# Mutational analysis of a minibinder against dihydrofolate reductase

The target was dihydrofolate reductase from Gammaproteobacteria.

Target sequence: MRTKWSSPAARSRSSGYKYCGTNVTLALIAAQANNHVIGKGDLIPWKVDGEQQLFKSITMGGTLIMGRKTHNSIGRPLPGRRTIVVTRNDKLKFNGCSVCNSLETALNRAEAFDQPIFIAGGGELYRQAIGKVEEIHLTTIDIEVEGDIYFPEVPKDFKIIDQQHYSTNFNYTYQLLRRN

Starting binder sequence: DLEEEIDKLLEEMKEQYKKVKKKYNPLNEPWVQRLFKKIDEFDVEDLYWFVIQLLYYVEEEYGDSEDEEVKKFKEILEKLLAVLKEYIEEENQ

Co-folded model of the target and the binder:
């Protein structure tokens, strides 16, 4: 038991996430407008009743990987999820979150926890990860808004494997996309 | 020493979890059960982040609970978190 608690700093782990036969699911999770806007500056330009509960139900128990701006927009560590903040200034601290200086380092750390991994934004992390993920949890809100941050084009080898429609203060459609 | 305290509090947490999950559905969620099933495989950093994850979850779901078993569970989590933080800080010096 004592050797179990020694520092993990010397622990070596092979990098390289494999989508086939892996122990963990790697996914993106995002909400977009019809025109694919996901943000304007540091702001999410909508408030949709039910969307936060949907995000919670999908991600609960998993690991969230997000950029500094996305974390600042949320403002706190999300209960029941392990949060890893990606920032080049990895000496920054975020209460209740771990910090990595790259997506690759964050993925390696998240894989060790052996729970589903959700890349939750922003646009730069989505662009880096969309070629790597097995699944995309994509909610499209039935609005068009002005913005300057966009969800990347979904690769053609993804297929819709589940879809749900919601009607609250806005209509929105959740889709689970899975790579062939 | 800190390792003995971690071992003691970890066992207390596992025992108290068995009591509280019988009464409280959020602690019966599959993700909670899966992480407790794997807990003996965690290194110190995995355990630290799991305790944080669980403490924030309990605060969100049961922050105002008057149930003594839930309060005891929170107290164990808080004590374990403090000891884990101290251990990790000493190891990194």
């Amino acid at each position: 038991m004592r050797t179990k608690w020694s520092s993990p700093a010397a622990r070596s782990r092979s990098s390289g996430y494999k989508y086939c036969g892996t122990n963990v699911t790697l996914a993106l999770i995002a909400a977009q407008a019809n025109n694919h806007v996901i943000g304007k500056g540091d702001l999410i330009p909508w408030k949709v009743d039910g969307e936060q509960q949907l995000f919670k139900s999908i991600t609960m128990g998993g690991t969230l990987i997000m950029g500094r701006k996305t974390h600042n927009s949320i403002g706190r560590p999300l209960p029941g999820r392990r949060t890893i903040v990606v920032t080049r200034n990895d000496k920054l601290k975020f209460n209740g979150c771990s910090v990595c200086n790259s997506l690759e380092t964050a993925l390696n750390r998240a894989e060790a926890f052996d729970q589903p991994i959700f890349i939750a934004g922003g646009g730069e992390l989505y662009r880096q990860a969309i070629g790597k993920v097995e699944e995309i949890h994509l909610t499209t809100i039935d609005i068009e808004v002005e913005g300057d941050i966009y969800f990347p084009e979904v690769p053609k080898d993804f297929k819709i494997i589940d879809q749900q429609h919601y009607s609250t203060n806005f209509n929105y459609t959740y889709q689970l996309l899975r790579r062939n | 020493d800190l390792e003995e305290e971690i071992d003691k509090l970890l066992e207390e947490m596992k025992e108290q979890y068995k009591k509280v999950k019988k009464k409280y559905n959020p602690l019966n969620e599959p993700w909670v059960q899966r992480l407790f099933k794997k807990i003996d495989e965690f290194d110190v950093e995995d355990l630290y982040w799991f305790v944080i994850q669980l403490l924030y979850y309990v605060e969100e779901e049961y922050g105002d609970s008057e149930d003594e078993e839930v309060k005891k569970f929170k107290e164990i989590l808080e004590k374990l978190l403090a000891v884990l933080k101290e251990y990790i800080e000493e190891e990194n010096q």

All structures and binding outcomes described here were computed, and none was measured experimentally.

## Round 1: R34K and F42M

In the starting binder, R34 on helix 2 grazed target Q115, and loop residue F42 rested against target F113. Together, R34K and F42M were computed to be strongly unfavorable and were discarded. No reliable complex was obtained. Losing an aromatic pairing may have been responsible, although the mutations were not separated.

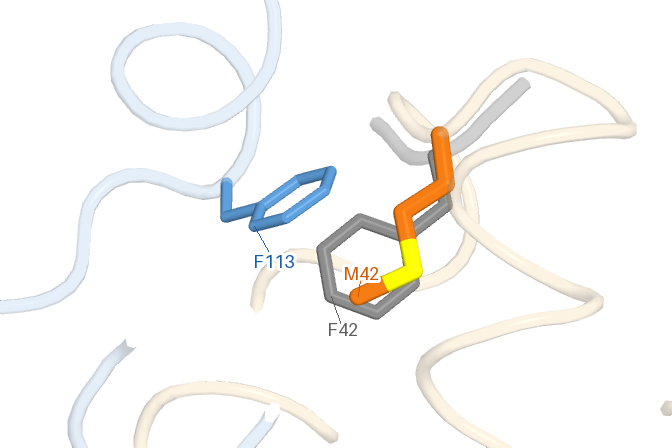
Binder F42M beside target F113, with the old side chain in gray, the new one in orange and the target in blue. Each close-up shows one of several predicted models, with close polar atoms joined by dashes; the text follows the consensus of the predictions, so the two can differ.

## Round 2: E60M

E60M replaced a glutamate on binder helix 3 that lay against target P79. Predicted binding was greatly reduced, and E60 was retained. The variant could not be placed confidently on the target. Methionine can also pack against proline, so the missing carboxylate was the likelier cause.

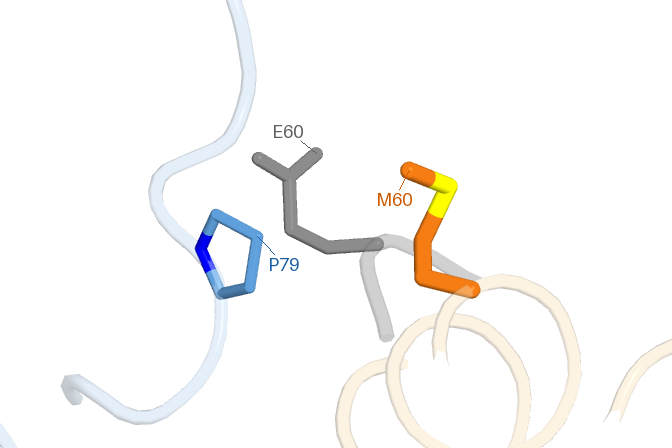
Binder E60M next to target P79.

## Round 3: D43S and E60D

D43S altered a binder loop residue that brushed target W5, P8 and R11, while E60D shortened the side chain touching target P79. Predicted binding was essentially unchanged, and neither was adopted. Binder D60 kept that contact and formed a salt bridge with target K56, suggesting that a shorter acid sufficed. Binder S43 only skimmed target W5, which binder Y87 no longer contacted, and binder Q53 gained a hydrogen bond to target Q115.

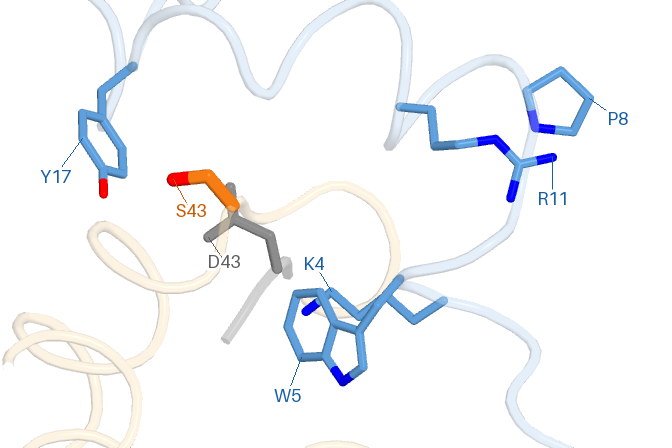
Binder D43S near target W5, P8 and R11.

## Round 4: E3M, Q53E and E91Q

Binder E3 on helix 1 touched target W5, and binder E91 on helix 4 grazed target S7. On helix 3, binder Q53 packed against target G80 and R81 and hydrogen-bonded to the G80 backbone. The triple mutant ranked far lower and was dropped. It gave no dependable pose. Glutamate's side chain cannot donate a hydrogen bond to a backbone carbonyl, one possible explanation.

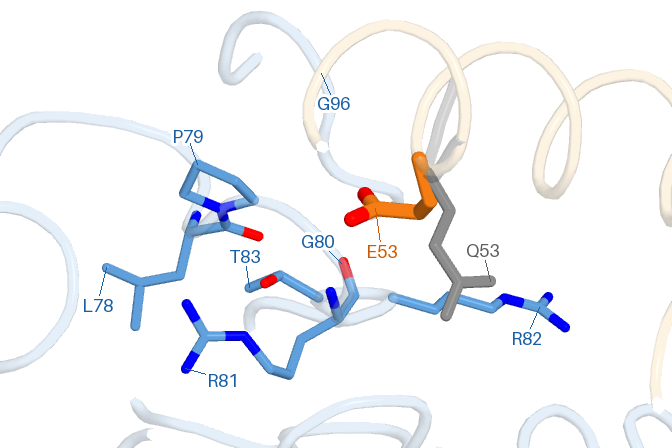
Binder Q53E, overlaid on the earlier pose, near target G80, R81 and R82.

## Round 5: D43Y and Y56E

D43Y enlarged the binder residue bordering target W5, P8 and R11. Y56E removed a helix 3 tyrosine that covered target P77 and P79 and hydrogen-bonded to target N95. The pair was expected to hurt binding severely, leaving the starting design as the current lead. No convincing complex emerged. Glutamate probably substituted poorly for a ring against prolines, though D43Y may have contributed.

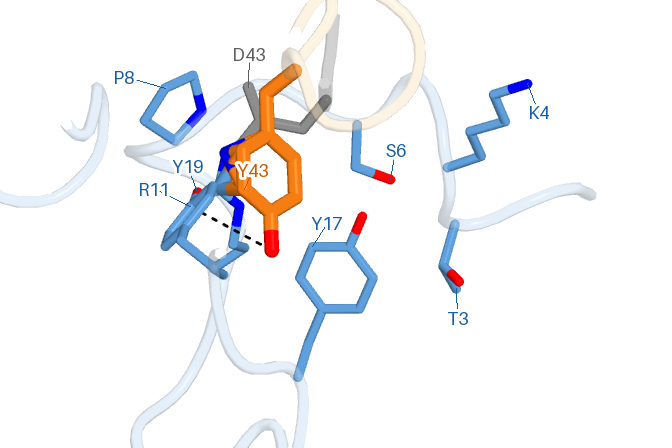
Binder D43Y with target residues including K4, P8 and R11.

## Round 6: D43N and L47K

Binder D43 lightly touched target W5, P8 and R11, and binder L47 on helix 3 packed against the same tryptophan. With D43N and L47K, predicted binding was improved, and this variant became the current lead.

Neither new residue held a steady target contact. The pose shifted: binder E3, I6 and D7 lost their contacts with target W5, while target Q115 gained packing from binder F50 and a hydrogen bond from binder Q53. Releasing the target's N-terminal segment may have let helix 3 seat better, but neither mutation could be credited alone.

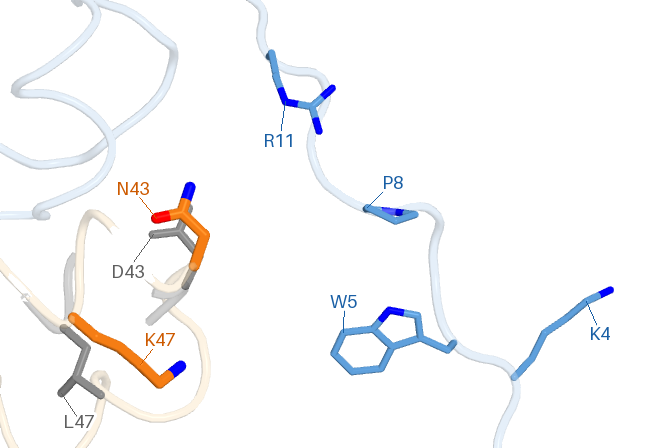
Binder D43N and L47K with target K4, W5, P8 and R11.

## Round 7: W49F

W49F reduced the size of a ring on binder helix 3 that contacted target R82, G96, C97, S98 and F113. The mutation was computed to be favorable and was carried forward. F49 kept all these partners except F113. Binder Q53 gained a backbone-to-backbone hydrogen bond with target G80, while binder F50 lost contact with target Q115. The smaller ring plausibly allowed a closer fit of the helix.

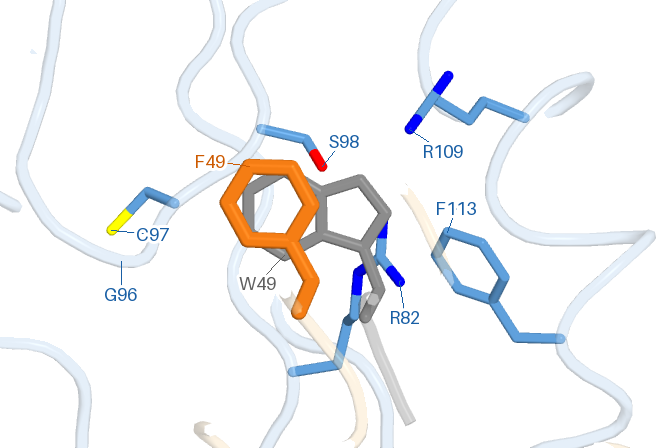
Binder W49F among target R82, G96, C97, S98 and F113.

## Round 8: R34K, I39A and I52L

On binder helix 2, R34 grazed target D114 and I39 had no stable target contact; on helix 3, I52 lay against target G96. The combined mutant ranked lower than the current lead and was set aside.

Binder K34 formed a salt bridge and a hydrogen bond with target D114, binder L52 stayed on target G96, and contacts appeared with target K4, W5 and F113. However, the backbone-to-backbone bond between binder Q53 and target G80 disappeared. That loss, or poorer internal packing around the alanine, may have outweighed the gains.

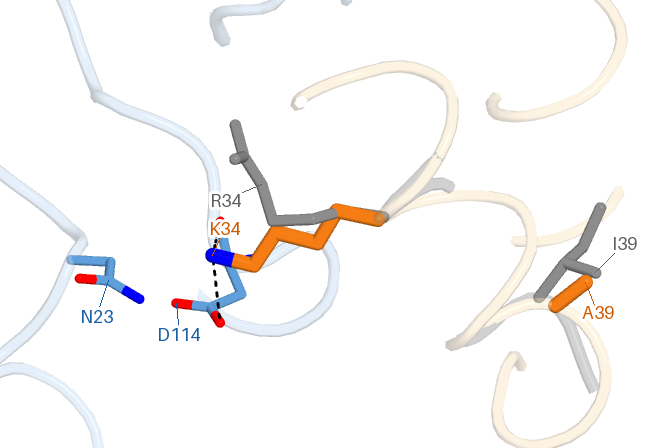
Binder R34K and I39A near target N23 and D114, with the old binder superimposed on the new pose.

## Round 9: A82K

A82K added a charge on binder helix 4, where alanine made no persistent target contact. The variant ranked about level with the current lead and was not kept. Lysine likewise found no steady partner, which probably explained the neutral result.

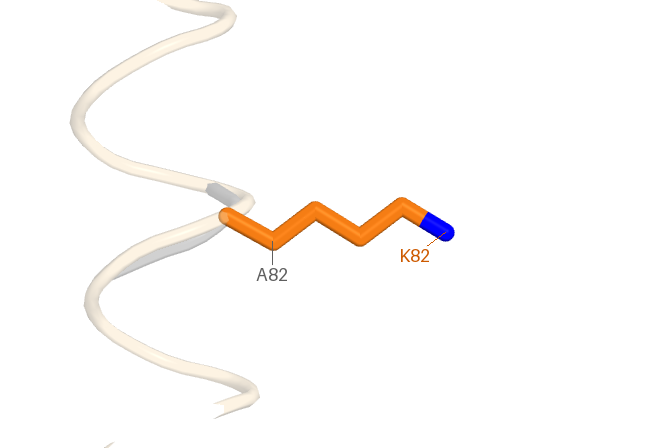
Binder A82K, with the old binder overlaid on the new pose and no target residue close enough to draw.

## Round 10: Y17W, I52L and Q53M

Binder Y17 on helix 1 had no steady target contact, and binder I52 touched target G96. Binder Q53 packed against target G80, R81 and R82 and hydrogen-bonded to target G80 and Q115. Predicted binding was sharply reduced by the three mutations, and none was retained.

Binder W17 remained off the interface, and binder L52 still met target G96. Binder M53 lost the side-chain hydrogen bonds and the target R82 contact but kept its backbone bond, while binder R34 bonded to target Q115. These contacts did not identify the cause; tryptophan or leucine might have disturbed the binder's own packing.

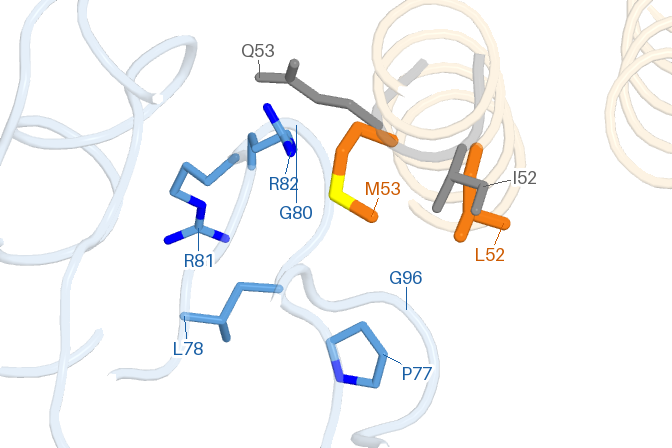
Binder Q53M and I52L near target G80, R81 and G96, with the old binder placed on the new pose.

## Round 11: E41N, Q53M and K85E

Q53M again replaced the glutamine contacting target G80, R81, R82 and Q115. It came with E41N on binder helix 2 and K85E on helix 4, both at sites without stable target contacts. This combination ranked higher and became the current lead.

Binder M53 packed against target G61, G80, R81 and F113 and preserved the backbone bond to G80. Binder R34 hydrogen-bonded to target Q115, and binder L35 gained contact with target F113; N41 and E85 stayed off the interface. Broader nonpolar packing may have helped, but the contrast with round 10 indicated that the accompanying mutations mattered.

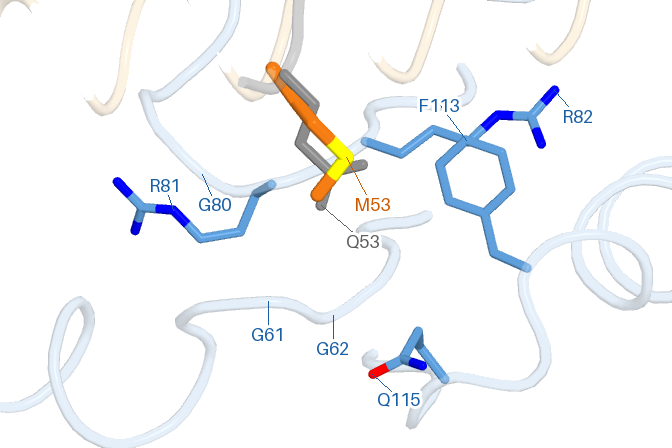
Binder Q53M amid target G61, G80, R81, F113 and Q115.

## Round 12: W31Q, L35Q and F49D

On binder helix 2, W31 covered target M60, G61 and G80, and L35 met target F113 and Q115. Binder F49 lay over target R82 and G96 to S98. Making all three polar was computed to be highly unfavorable, so the current lead stood. No credible pose remained, probably because so much hydrophobic surface was removed at once.

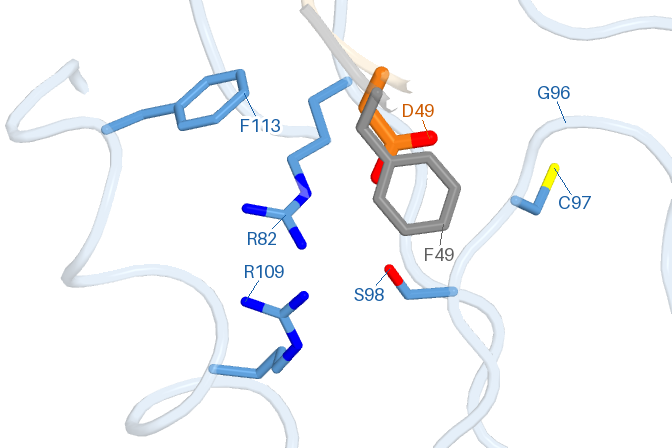
Binder F49D, superimposed on the earlier pose, facing target R82, G96, C97 and S98.

## Round 13: E60Q

E60Q neutralized the binder glutamate that now formed a salt bridge with target K56 besides touching target P79. The variant ranked far lower and was rejected. Glutamine preserved the proline contact but not the salt bridge, and binder F49 lost contact with target R82. Because the two side chains are similar in size, charge was the likely explanation.

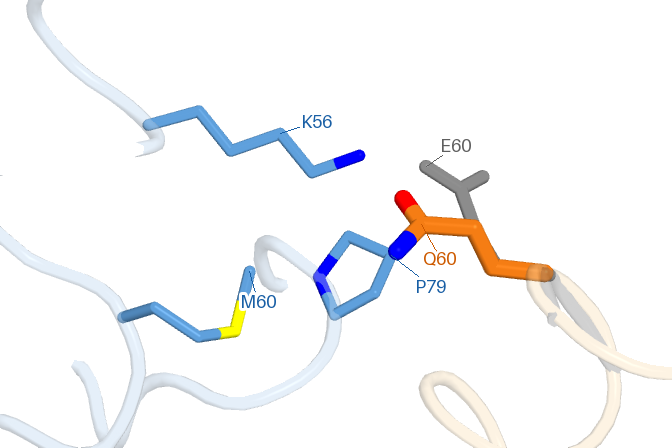
Binder E60Q near target K56, M60 and P79, with the old binder aligned to the new pose.

## Round 14: L35F, F49K and Y56I

Binder L35 contacted target F113 and Q115, binder F49 covered target R82 and G96 to S98, and binder Y56 rested on target P77 and P79. Their joint replacement was expected to hurt binding greatly and was not adopted. The complex could not be modelled reliably. Lysine beside target R82 may have been repulsive, and two interface rings were lost, but individual effects were unresolved.

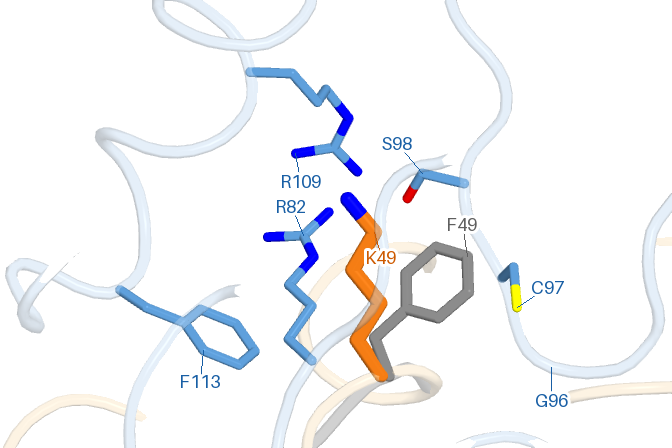
Binder F49K, placed on the earlier pose, near target R82, S98 and R109.

## Round 15: E60D

E60D, now alone, shortened the binder acid contacting target K56 and P79. It was computed to be roughly neutral, and E60 stayed. Aspartate maintained both the salt bridge and the packing, supporting the inference that charge mattered more than length.

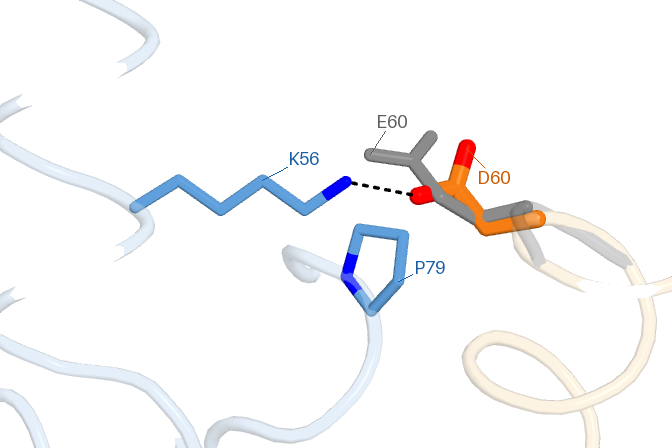
Binder E60D with target K56 and P79.

## Round 16: K38Y, Y56T and E60Y

Binder K38 on helix 2 leaned on target D114, binder Y56 covered target P77 and P79, and binder E60 engaged target K56 and P79. Predicted binding was much reduced in the triple mutant, which was discarded. No trustworthy pose was found. Losing the acid at position 60 probably contributed, as in rounds 2 and 13, and losing the ring at 56 may have compounded it.

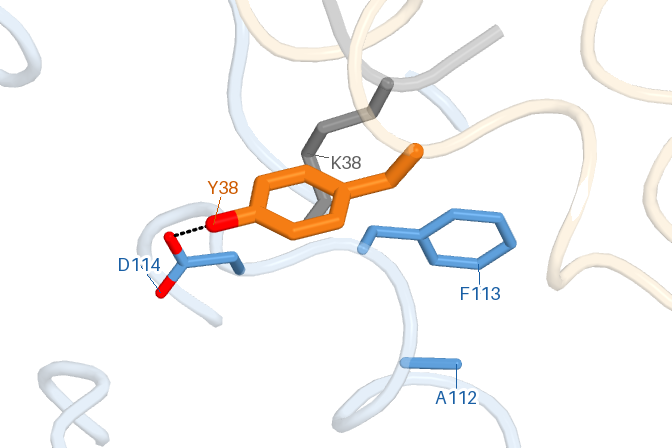
Binder K38Y beside target A112, F113 and D114.

## Final design and interface preferences

The best design came from round 11 and carried E41N, D43N, L47K, W49F, Q53M and K85E. It ranked far higher than the starting binder, and its interface was predicted with confidence.

Final binder sequence: DLEEEIDKLLEEMKEQYKKVKKKYNPLNEPWVQRLFKKIDNFNVEDKYFFVIMLLYYVEEEYGDSEDEEVKKFKEILEKLLAVLEEYIEEENQ

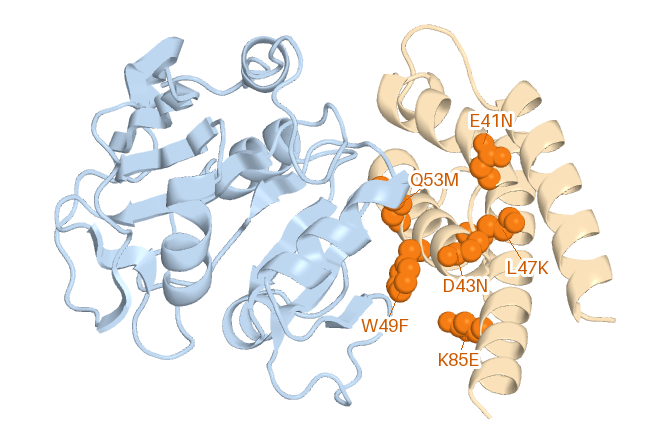
The final complex, with the target in pale blue, the binder in pale orange and side chains differing from the start as orange spheres.

The predictions favored a largely hydrophobic face on binder helices 2 and 3. At position 49, phenylalanine was preferred to tryptophan over target R82 and G96 to S98. Binder W31 and Y57 covered target M60 and G80, and binder Y56 lay on target P77 and P79. Binder L35, F42, F50 and M53 gathered around target F113, although methionine at 53 was favored in only one of its two combinations.

Acidic residues complemented this face, with binder E45 and D46 pairing with target R109, D46 also with target R82, and binder E60 and E61 with target K56. The clearest predicted requirement was a negative charge at binder position 60, from either glutamate or aspartate. The predictions argued against neutralizing that site and, from combined mutations only, against replacing interface rings with polar or aliphatic side chains. Helix 1 contacts with target W5 appeared dispensable.